# Fitting a helical minibinder to a DUF1858 domain-containing protein

This site on a DUF1858 domain-containing protein from an Acidobacteriota bacterium mixes hydrocarbon surface with lysines and exposed backbone. A binder has to cover the greasy parts without leaving polar groups cut off from both water and a partner.

Target sequence: MGRTEKAAITPDTKVGSLLDNFPELEPVLMALSPKFEKLKNPVLRKTVAKVATLRQVAKVGAVPLPLLINELRRAAGMEDLELDTVNPADIAVPSWLNGARPVEAIDIRDDIDAGVQPISIVMKKLNTLNEGEILKVIAPFEPVPLIDLAKKKGFAVHLDKENDTGFMAVYFRKSE

Starting binder, 63 residues: NEELKEKYKEFKELGKEFKEFIKNNPFDMDPTDKILFKIILSNLRDYAYYYAEELEEEEEEEQ

Predicted structure:
């Protein structure tokens, strides 16, 4: 079975993928925060599994992301992953973003507050990017569906540090 | 295509089930729970909305 090639435990890993590939880690996850007891409810569990990354789960559970990731990795027999303990977005700034300027920035915070779903507009703008161009999206929380679908379409993605306002800045780059 | 129809159905049904879960299980109103539930519902709706639009675009291209 090629599960070890597919079975990454990183901040971007979906809860469902984690538990499908490592069912033995469920008790480890539950032990990390009392807030994770909610995942015993079958409806909450199946919805979280589809739409939440380990980064988002760590934030909700008030667990430091490096602690959550590396406890799970150790239990799976993996080496620790080096993570930034200050930045809940926690991925080092990639070289493609350093010094680069987005060709456009889209702020979806007001749209989400109003119950509007801007995901199709953002995905259409991603499809119009030329190779190497960057789109910036400002969201009130990690926009998991947007990130997931963009990665499936071949875009590189970086989440920015959460600031005092609590919003997320997400950068998308069209890959070759 | 059939994959898009299955994805749309999946997220639409999860969203509907999650809304019923919220209504049928009044918790204490921990602010953390309210934020989590808004995030989950928003994400489920975004997936369903995206796949619905993809289906409409494919139907238009087939004309």
């Amino acid at each position: 079975m090629g599960r070890t090639e597919k079975a990454a435990i990183t901040p971007d890993t979906k809860v469902g993928s984690l538990l499908d590939n490592f069912p033995e880690l469920e008790p480890v996850l539950m032990a990390l925060s009392p807030k994770f007891e909610k995942l015993k409810n079958p409806v909450l569990r199946k919805t979280v599994a589809k739409v939440a990354t380990l980064r988002q789960v760590a934030k909700v559970g008030a667990v430091p992301l490096p602690l959550l990731i590396n406890e799970l990795r150790r239990a799976a027999g993996m080496e620790d992953l080096e993570l930034d303990t200050v930045n809940p977005a926690d991925i080092a700034v990639p070289s493609w973003l350093n010094g680069a300027r987005p060709v456009e920035a889209i702020d979806i915070r007001d749209d989400i507050d109003a119950g509007v779903q801007p995901i199709s507009i953002v995905m259409k703008k991603l499809n119009t990017l030329n190779e190497g161009e960057i789109l910036k999206v400002i969201a009130p929380f990690e926009p998991v569906p947007l990130i997931d679908l963009a990665k499936k379409k071949g875009f590189a993605v970086h989440l920015d540090k959460e600031n005092d306002t609590g919003f997320m800045a997400v950068y998308f780059r069209k890959s070759e | 295509n059939e994959e898009l129809k299955e994805k749309y159905k999946e997220f639409k049904e999860l969203g509907k089930e999650f809304k019923e879960f919220i209504k049928n299980n009044p918790f204490d109103m921990d602010p953390t729970d309210k934020i989590l539930f808004k995030i989950i519902l928003s994400n489920l709706r975004d997936y369903a909305y995206y796949y619905a639009e993809e289906l409409e675009e494919e139907e238009e291209e087939e004309q």

All structures and effects on binding described here were computed, and none has been tested by experiment.

## 1. Y50D+E57D

This pair was predicted to destabilize the complex severely. In the binder's second helix, Tyr50 had covered target Ile119, Met123 and Leu149 and hydrogen-bonded to Lys153, whereas binder Glu57 was peripheral. No reliable binding mode emerged, plausibly because a short carboxylate suits that nonpolar patch poorly.

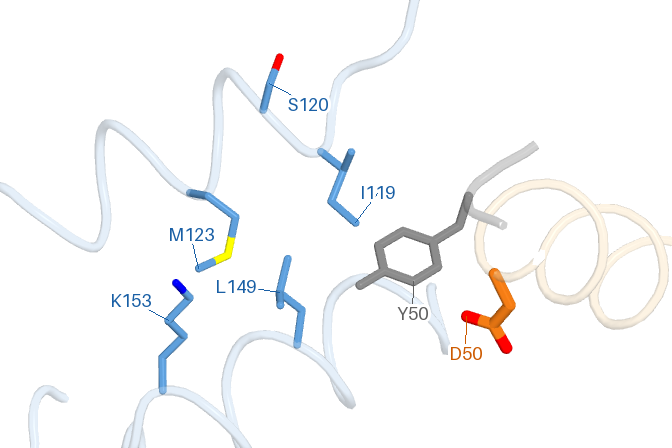
Y50D near target Ile119, Met123 and Leu149, with the old side chain gray, the new one orange and target residues blue. Throughout, dashed lines are the polar contacts of just the one model drawn; some don't hold up in repeat predictions, and the text doesn't count them.

## 2. F18H+T32D+F37D+Y47A

Predicted affinity was far lower than for the start, and the binder's placement became uncertain. Its Phe18 and Phe37 had rested against target Leu44, while its Tyr47 had covered target Val51 and Pro145 and hydrogen-bonded to Lys14 and Asp148. Losing so much nonpolar surface probably mattered, though no single substitution can be blamed.

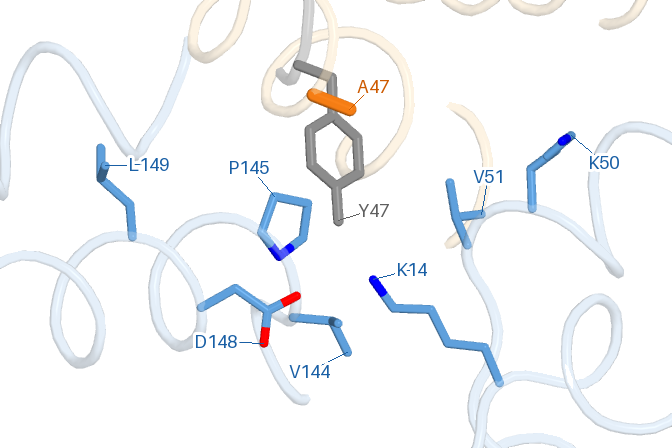
Y47A among target Lys14, Val51, Pro145 and Asp148.

## 3. F11R+L36P

These substitutions lowered predicted affinity. Arg11, in the first helix, lay against target Lys50, and Pro36 kept leucine's contact with target Val60. Like-charge repulsion or proline's disruption of the second helix could explain the loss.

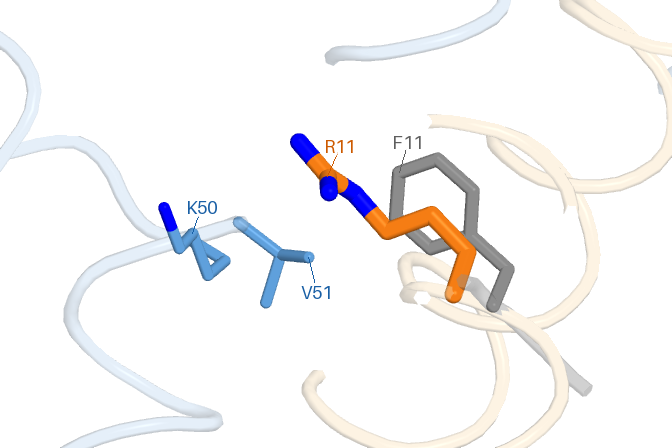
F11R beside target Lys50 and Val51.

## 4. I39M+R45N

Predicted affinity was essentially unchanged. Met39 kept isoleucine's contact with target Phe141 and also reached Gln56, while binder Asn45 formed a backbone hydrogen bond with target Gln117. Other contacts slipped, and the start remained the best design so far.

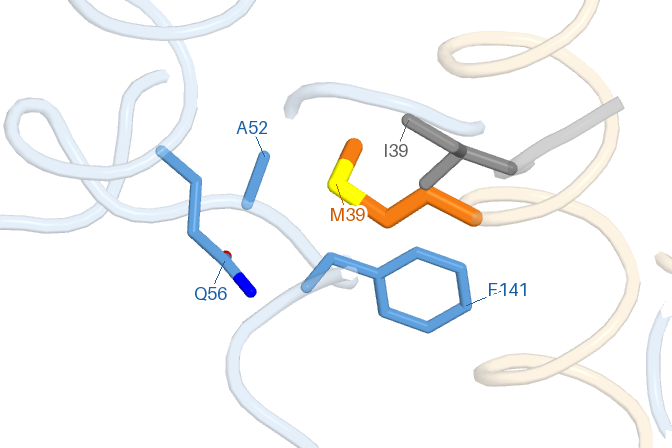
I39M near target Gln56 and Phe141.

## 5. L36F+D46M

The pair was predicted to stabilize the complex and was carried forward. Leu36 had touched target Val60, and the larger Phe36 reached target Val48 too. Met46 occupied aspartate's place against target Ile119 and Pro145. Added nonpolar burial is a reasonable explanation, but the two contributions were not separated.

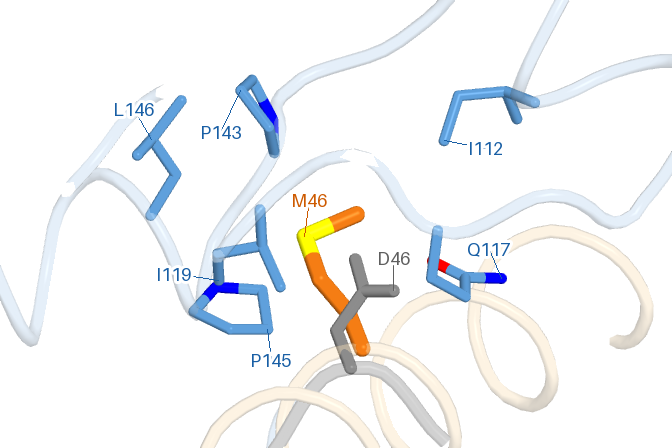
D46M beside target Ile119 and Pro145.

## 6. D33E+I40V

Predicted affinity rose above that of design 5, making this the best design so far. Glu33 kept the salt bridge to target Lys38 and lay against Lys35 instead of pairing with it. The smaller Val40 retained target Val48 and Val51 but gave up Ala52. Binder Phe27, in the loop, settled onto target Lys38 and Leu44, suggesting a subtle reseating.

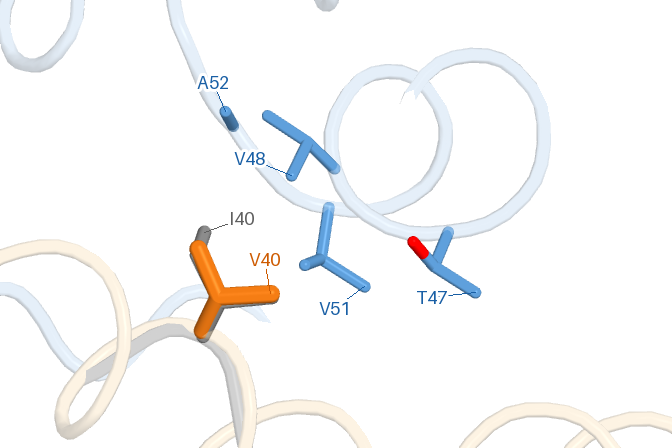
I40V near target Val48, Val51 and Ala52.

## 7. L14H+F36Y+I39E+N43F

Relative to design 6, this combination was predicted to destabilize the complex. Phe43 spread over target Phe141, Pro143 and Val144 but sacrificed asparagine's hydrogen bond to the target Glu142 backbone. Glu39 put a charge against target Phe141. Those costs may have outweighed the new hydrogen bonds from binder His14 and Tyr36.

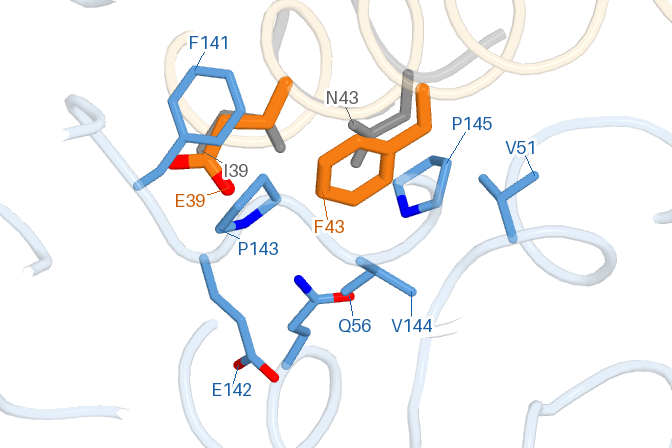
N43F+I39E around target Phe141, Glu142 and Pro145.

## 8. E17V+S42I

Predicted affinity held level. Val17 lost glutamate's salt bridge to target Lys46, while Ile42 added target Ile112 to serine's contact with Phe141. Either the effects cancelled or both were small.

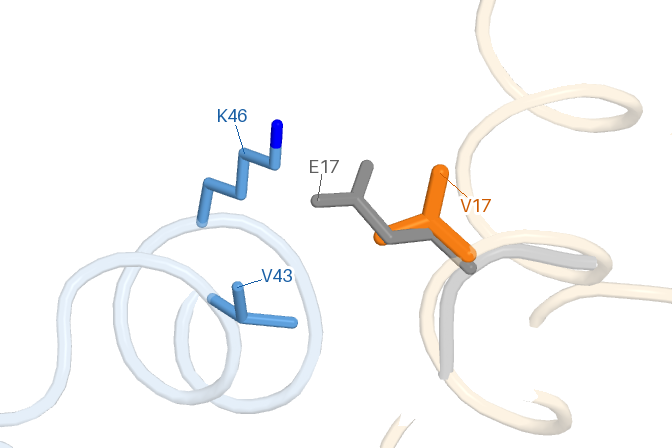
E17V beside target Val43 and Lys46.

## 9. E17L+V40T

There was no appreciable shift in predicted affinity. Leu17 exchanged the salt bridge for contact with target Thr47, and Thr40 kept target Val48 but lost Val51. The charge at binder position 17 again looked dispensable, as is common for exposed ion pairs.

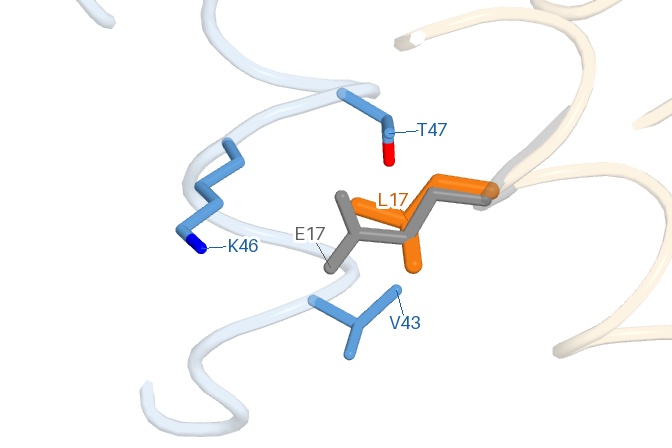
E17L near target Val43, Lys46 and Thr47.

## 10. E17Y+D30E+F37Y+Y50L

This design had lower predicted affinity than design 6. In the binder's loop, Glu30 lost aspartate's salt bridge to target Lys35. Leu50 still touched target Ile119 and Leu149 but traded Met123 for Pro145, and binder Tyr37 brought a hydroxyl-bearing ring against target Leu44 and Val48. Any of these could have contributed.

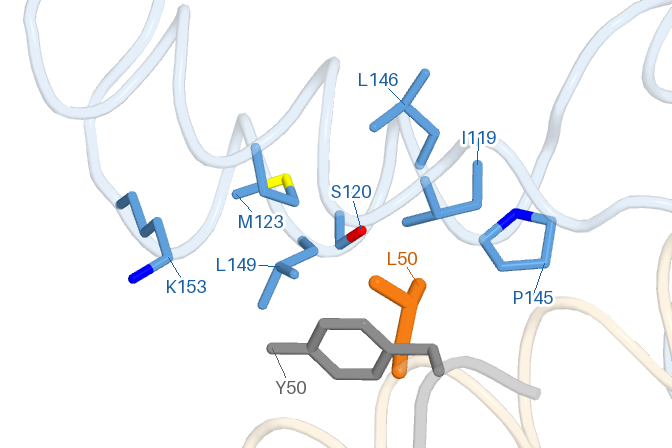
Y50L among target Ile119, Met123, Pro145 and Leu149.

## 11. E17Q+F27I+M46A+Y50W

Together these left predicted affinity about where it was. Of methionine's contacts, Ala46 kept only target Pro145, whereas Trp50 covered tyrosine's patch and extended to target Ser120 and Lys153. The larger ring may have compensated for the smaller neighbour one helical turn away.

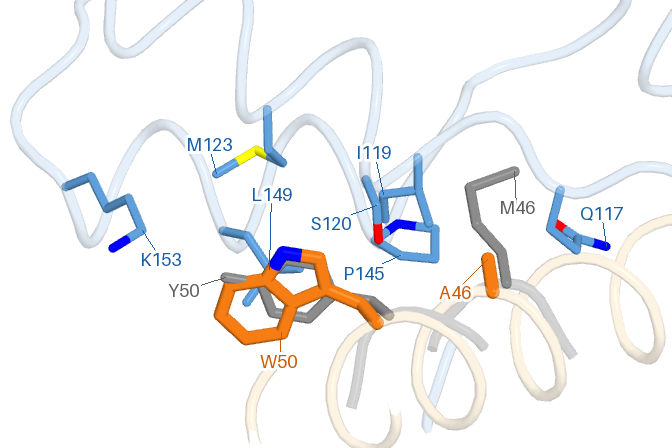
Y50W+M46A near target Ile119, Met123, Pro145 and Lys153.

## 12. F21Y+E53M

The complex was predicted to be about as stable as with design 6. Tyr21 preserved the ring's contacts with target Val43 and Leu44, though not Asn41. Binder position 53 only grazed target Ser120 with either side chain.

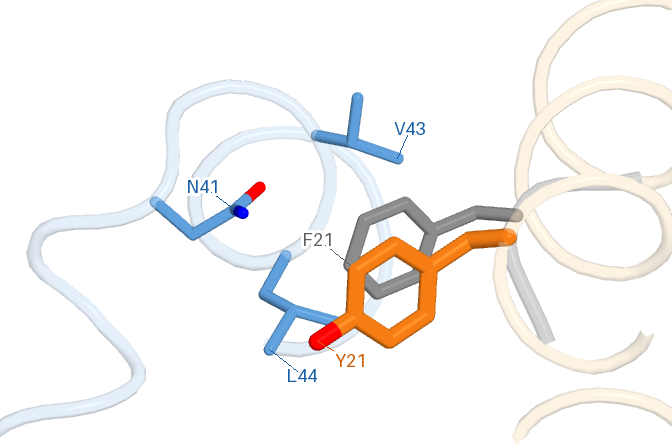
F21Y beside target Asn41, Val43 and Leu44.

## 13. F21Y+F36A

Predicted affinity again roughly matched design 6. Phe36 had touched target Val48, Ala52, Gln56 and Val60, while Ala36 scarcely reached Val60. Because design 12 also carried F21Y, the comparison suggests that the Phe36 ring contributed little despite its broad contact, and cautions against crediting it for design 5.

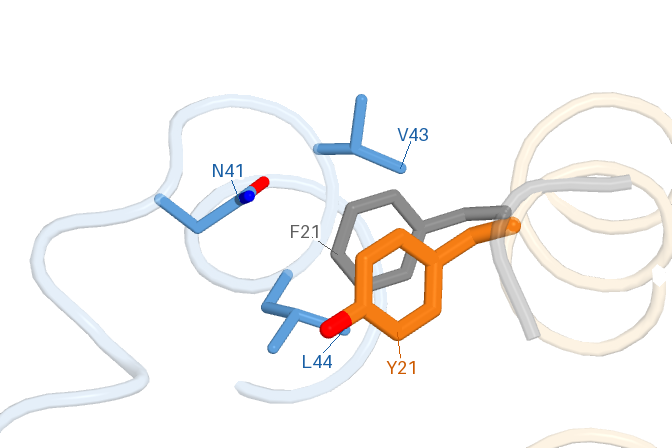
F21Y in this design, with target Asn41, Val43 and Leu44.

## 14. F11L+M46Q

This pair was predicted to destabilize the complex. Leu11 still touched target Lys50. Gln46 hydrogen-bonded to target Gln117 and the Ile119 backbone but lost methionine's contacts with Phe141 and Pro143. The new bonds apparently did not repay that loss, the removal of the binder's Phe11 ring, or both.

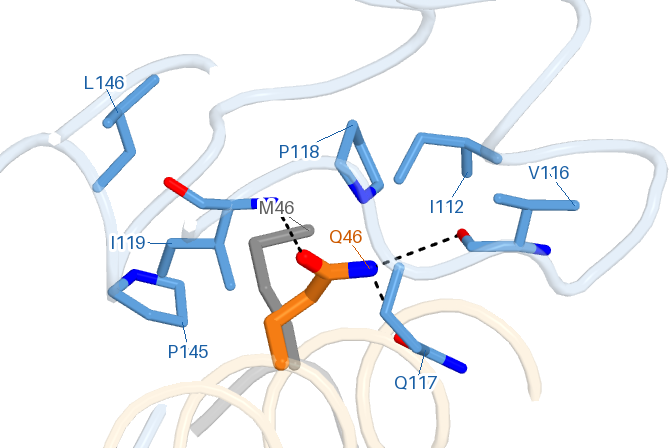
M46Q near target Gln117, Ile119 and Pro145.

## 15. E17S+S42N

Predicted affinity hardly moved, so design 6 stayed in place. Ser17 gave up the salt bridge to target Lys46, and Asn42 sat against target Phe141 much as serine had.

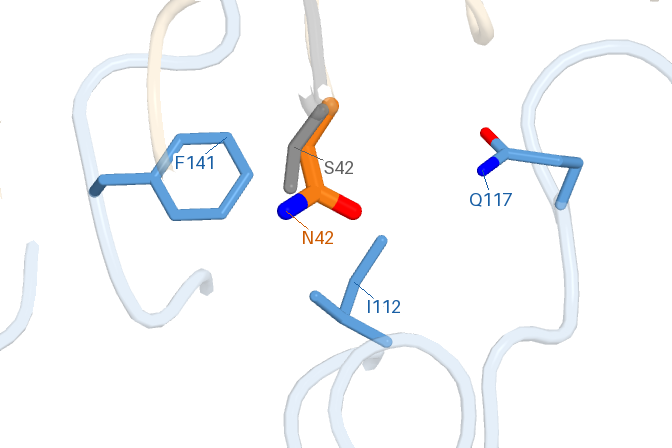
S42N beside target Ile112, Gln117 and Phe141.

## 16. I35L+I39F+N43E+M46D

Predicted affinity was higher, and this became the best design so far. Leu35 reached target Pro140, where isoleucine had made no steady contact, and Phe39 extended beyond target Phe141 to Ile112 and Pro143. Glu43 hydrogen-bonded to the target backbone at Val144 instead of Glu142. The restored Asp46 bonded to target Gln117 and the Ile119 backbone.

Carboxylates are good partners for backbone NH groups, and binder Phe39 may have replaced the packing that Met46 supplied. Gln46 had made similar bonds in design 14 without a net benefit, so the gain belongs to the combination.

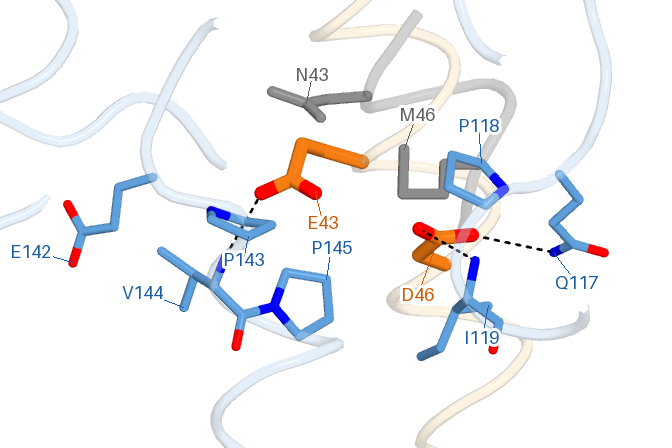
N43E+M46D near target Gln117, Ile119, Val144 and Pro145.

## 17. E33D+E43Q

Against design 16, predicted affinity was lower. Asp33 formed salt bridges with target Lys35 and Lys38, and Gln43 kept the bond to the target Val144 backbone, so the direct contacts explain little. A neutral amide may accept that bond more weakly, or the contacts lost by binder Phe27 and Phe36 may have mattered.

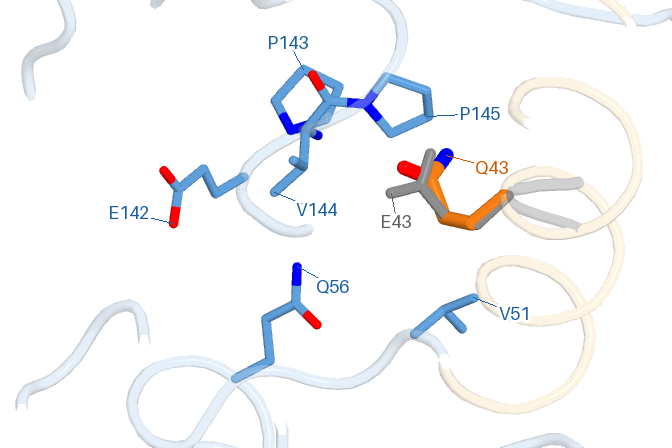
E43Q beside target Val51, Val144 and Pro145.

## What the target wants from a binder

Design 16 was the best overall, with far higher predicted affinity than the start. It carried D33E+I35L+L36F+I39F+I40V+N43E, with position 46 back at aspartate.

Final sequence: NEELKEKYKEFKELGKEFKEFIKNNPFDMDPTEKLFFKFVLSELRDYAYYYAEELEEEEEEEQ

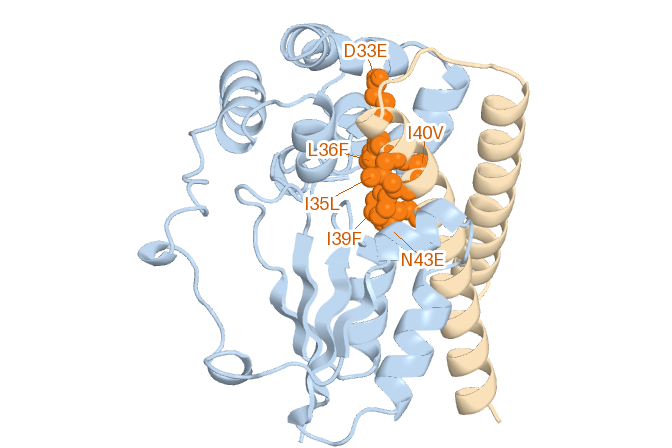
The final complex, with the target pale blue, the binder pale orange and side chains that differ from the start as orange spheres.

The predictions favored a nonpolar face on the binder's first helix, with Phe11, Leu14, Phe18 and Phe21 covering the target from Val43 to Val51. On the second helix, they favored Leu35 and Phe39 around target Pro140 and Phe141, Val40 against target Val48, Tyr47 over target Val51 and Pro145, and a large aromatic at position 50 near target Leu149.

The favored acids had specific partners: binder Asp30 and Glu33 met target Lys35 and Lys38, while binder Glu43 and Asp46 met the target backbone. Binder positions 17 and 42 tolerated variety, and position 36 accepted alanine.

Designs with lower predicted affinity suggest avoiding the loss of aromatics at binder positions 11, 18, 37, 47 and 50, acids at the nonpolar contacts made by 37, 39 and 50, and proline within the second helix. Substitutions always came in groups, so these individual preferences remain inferences.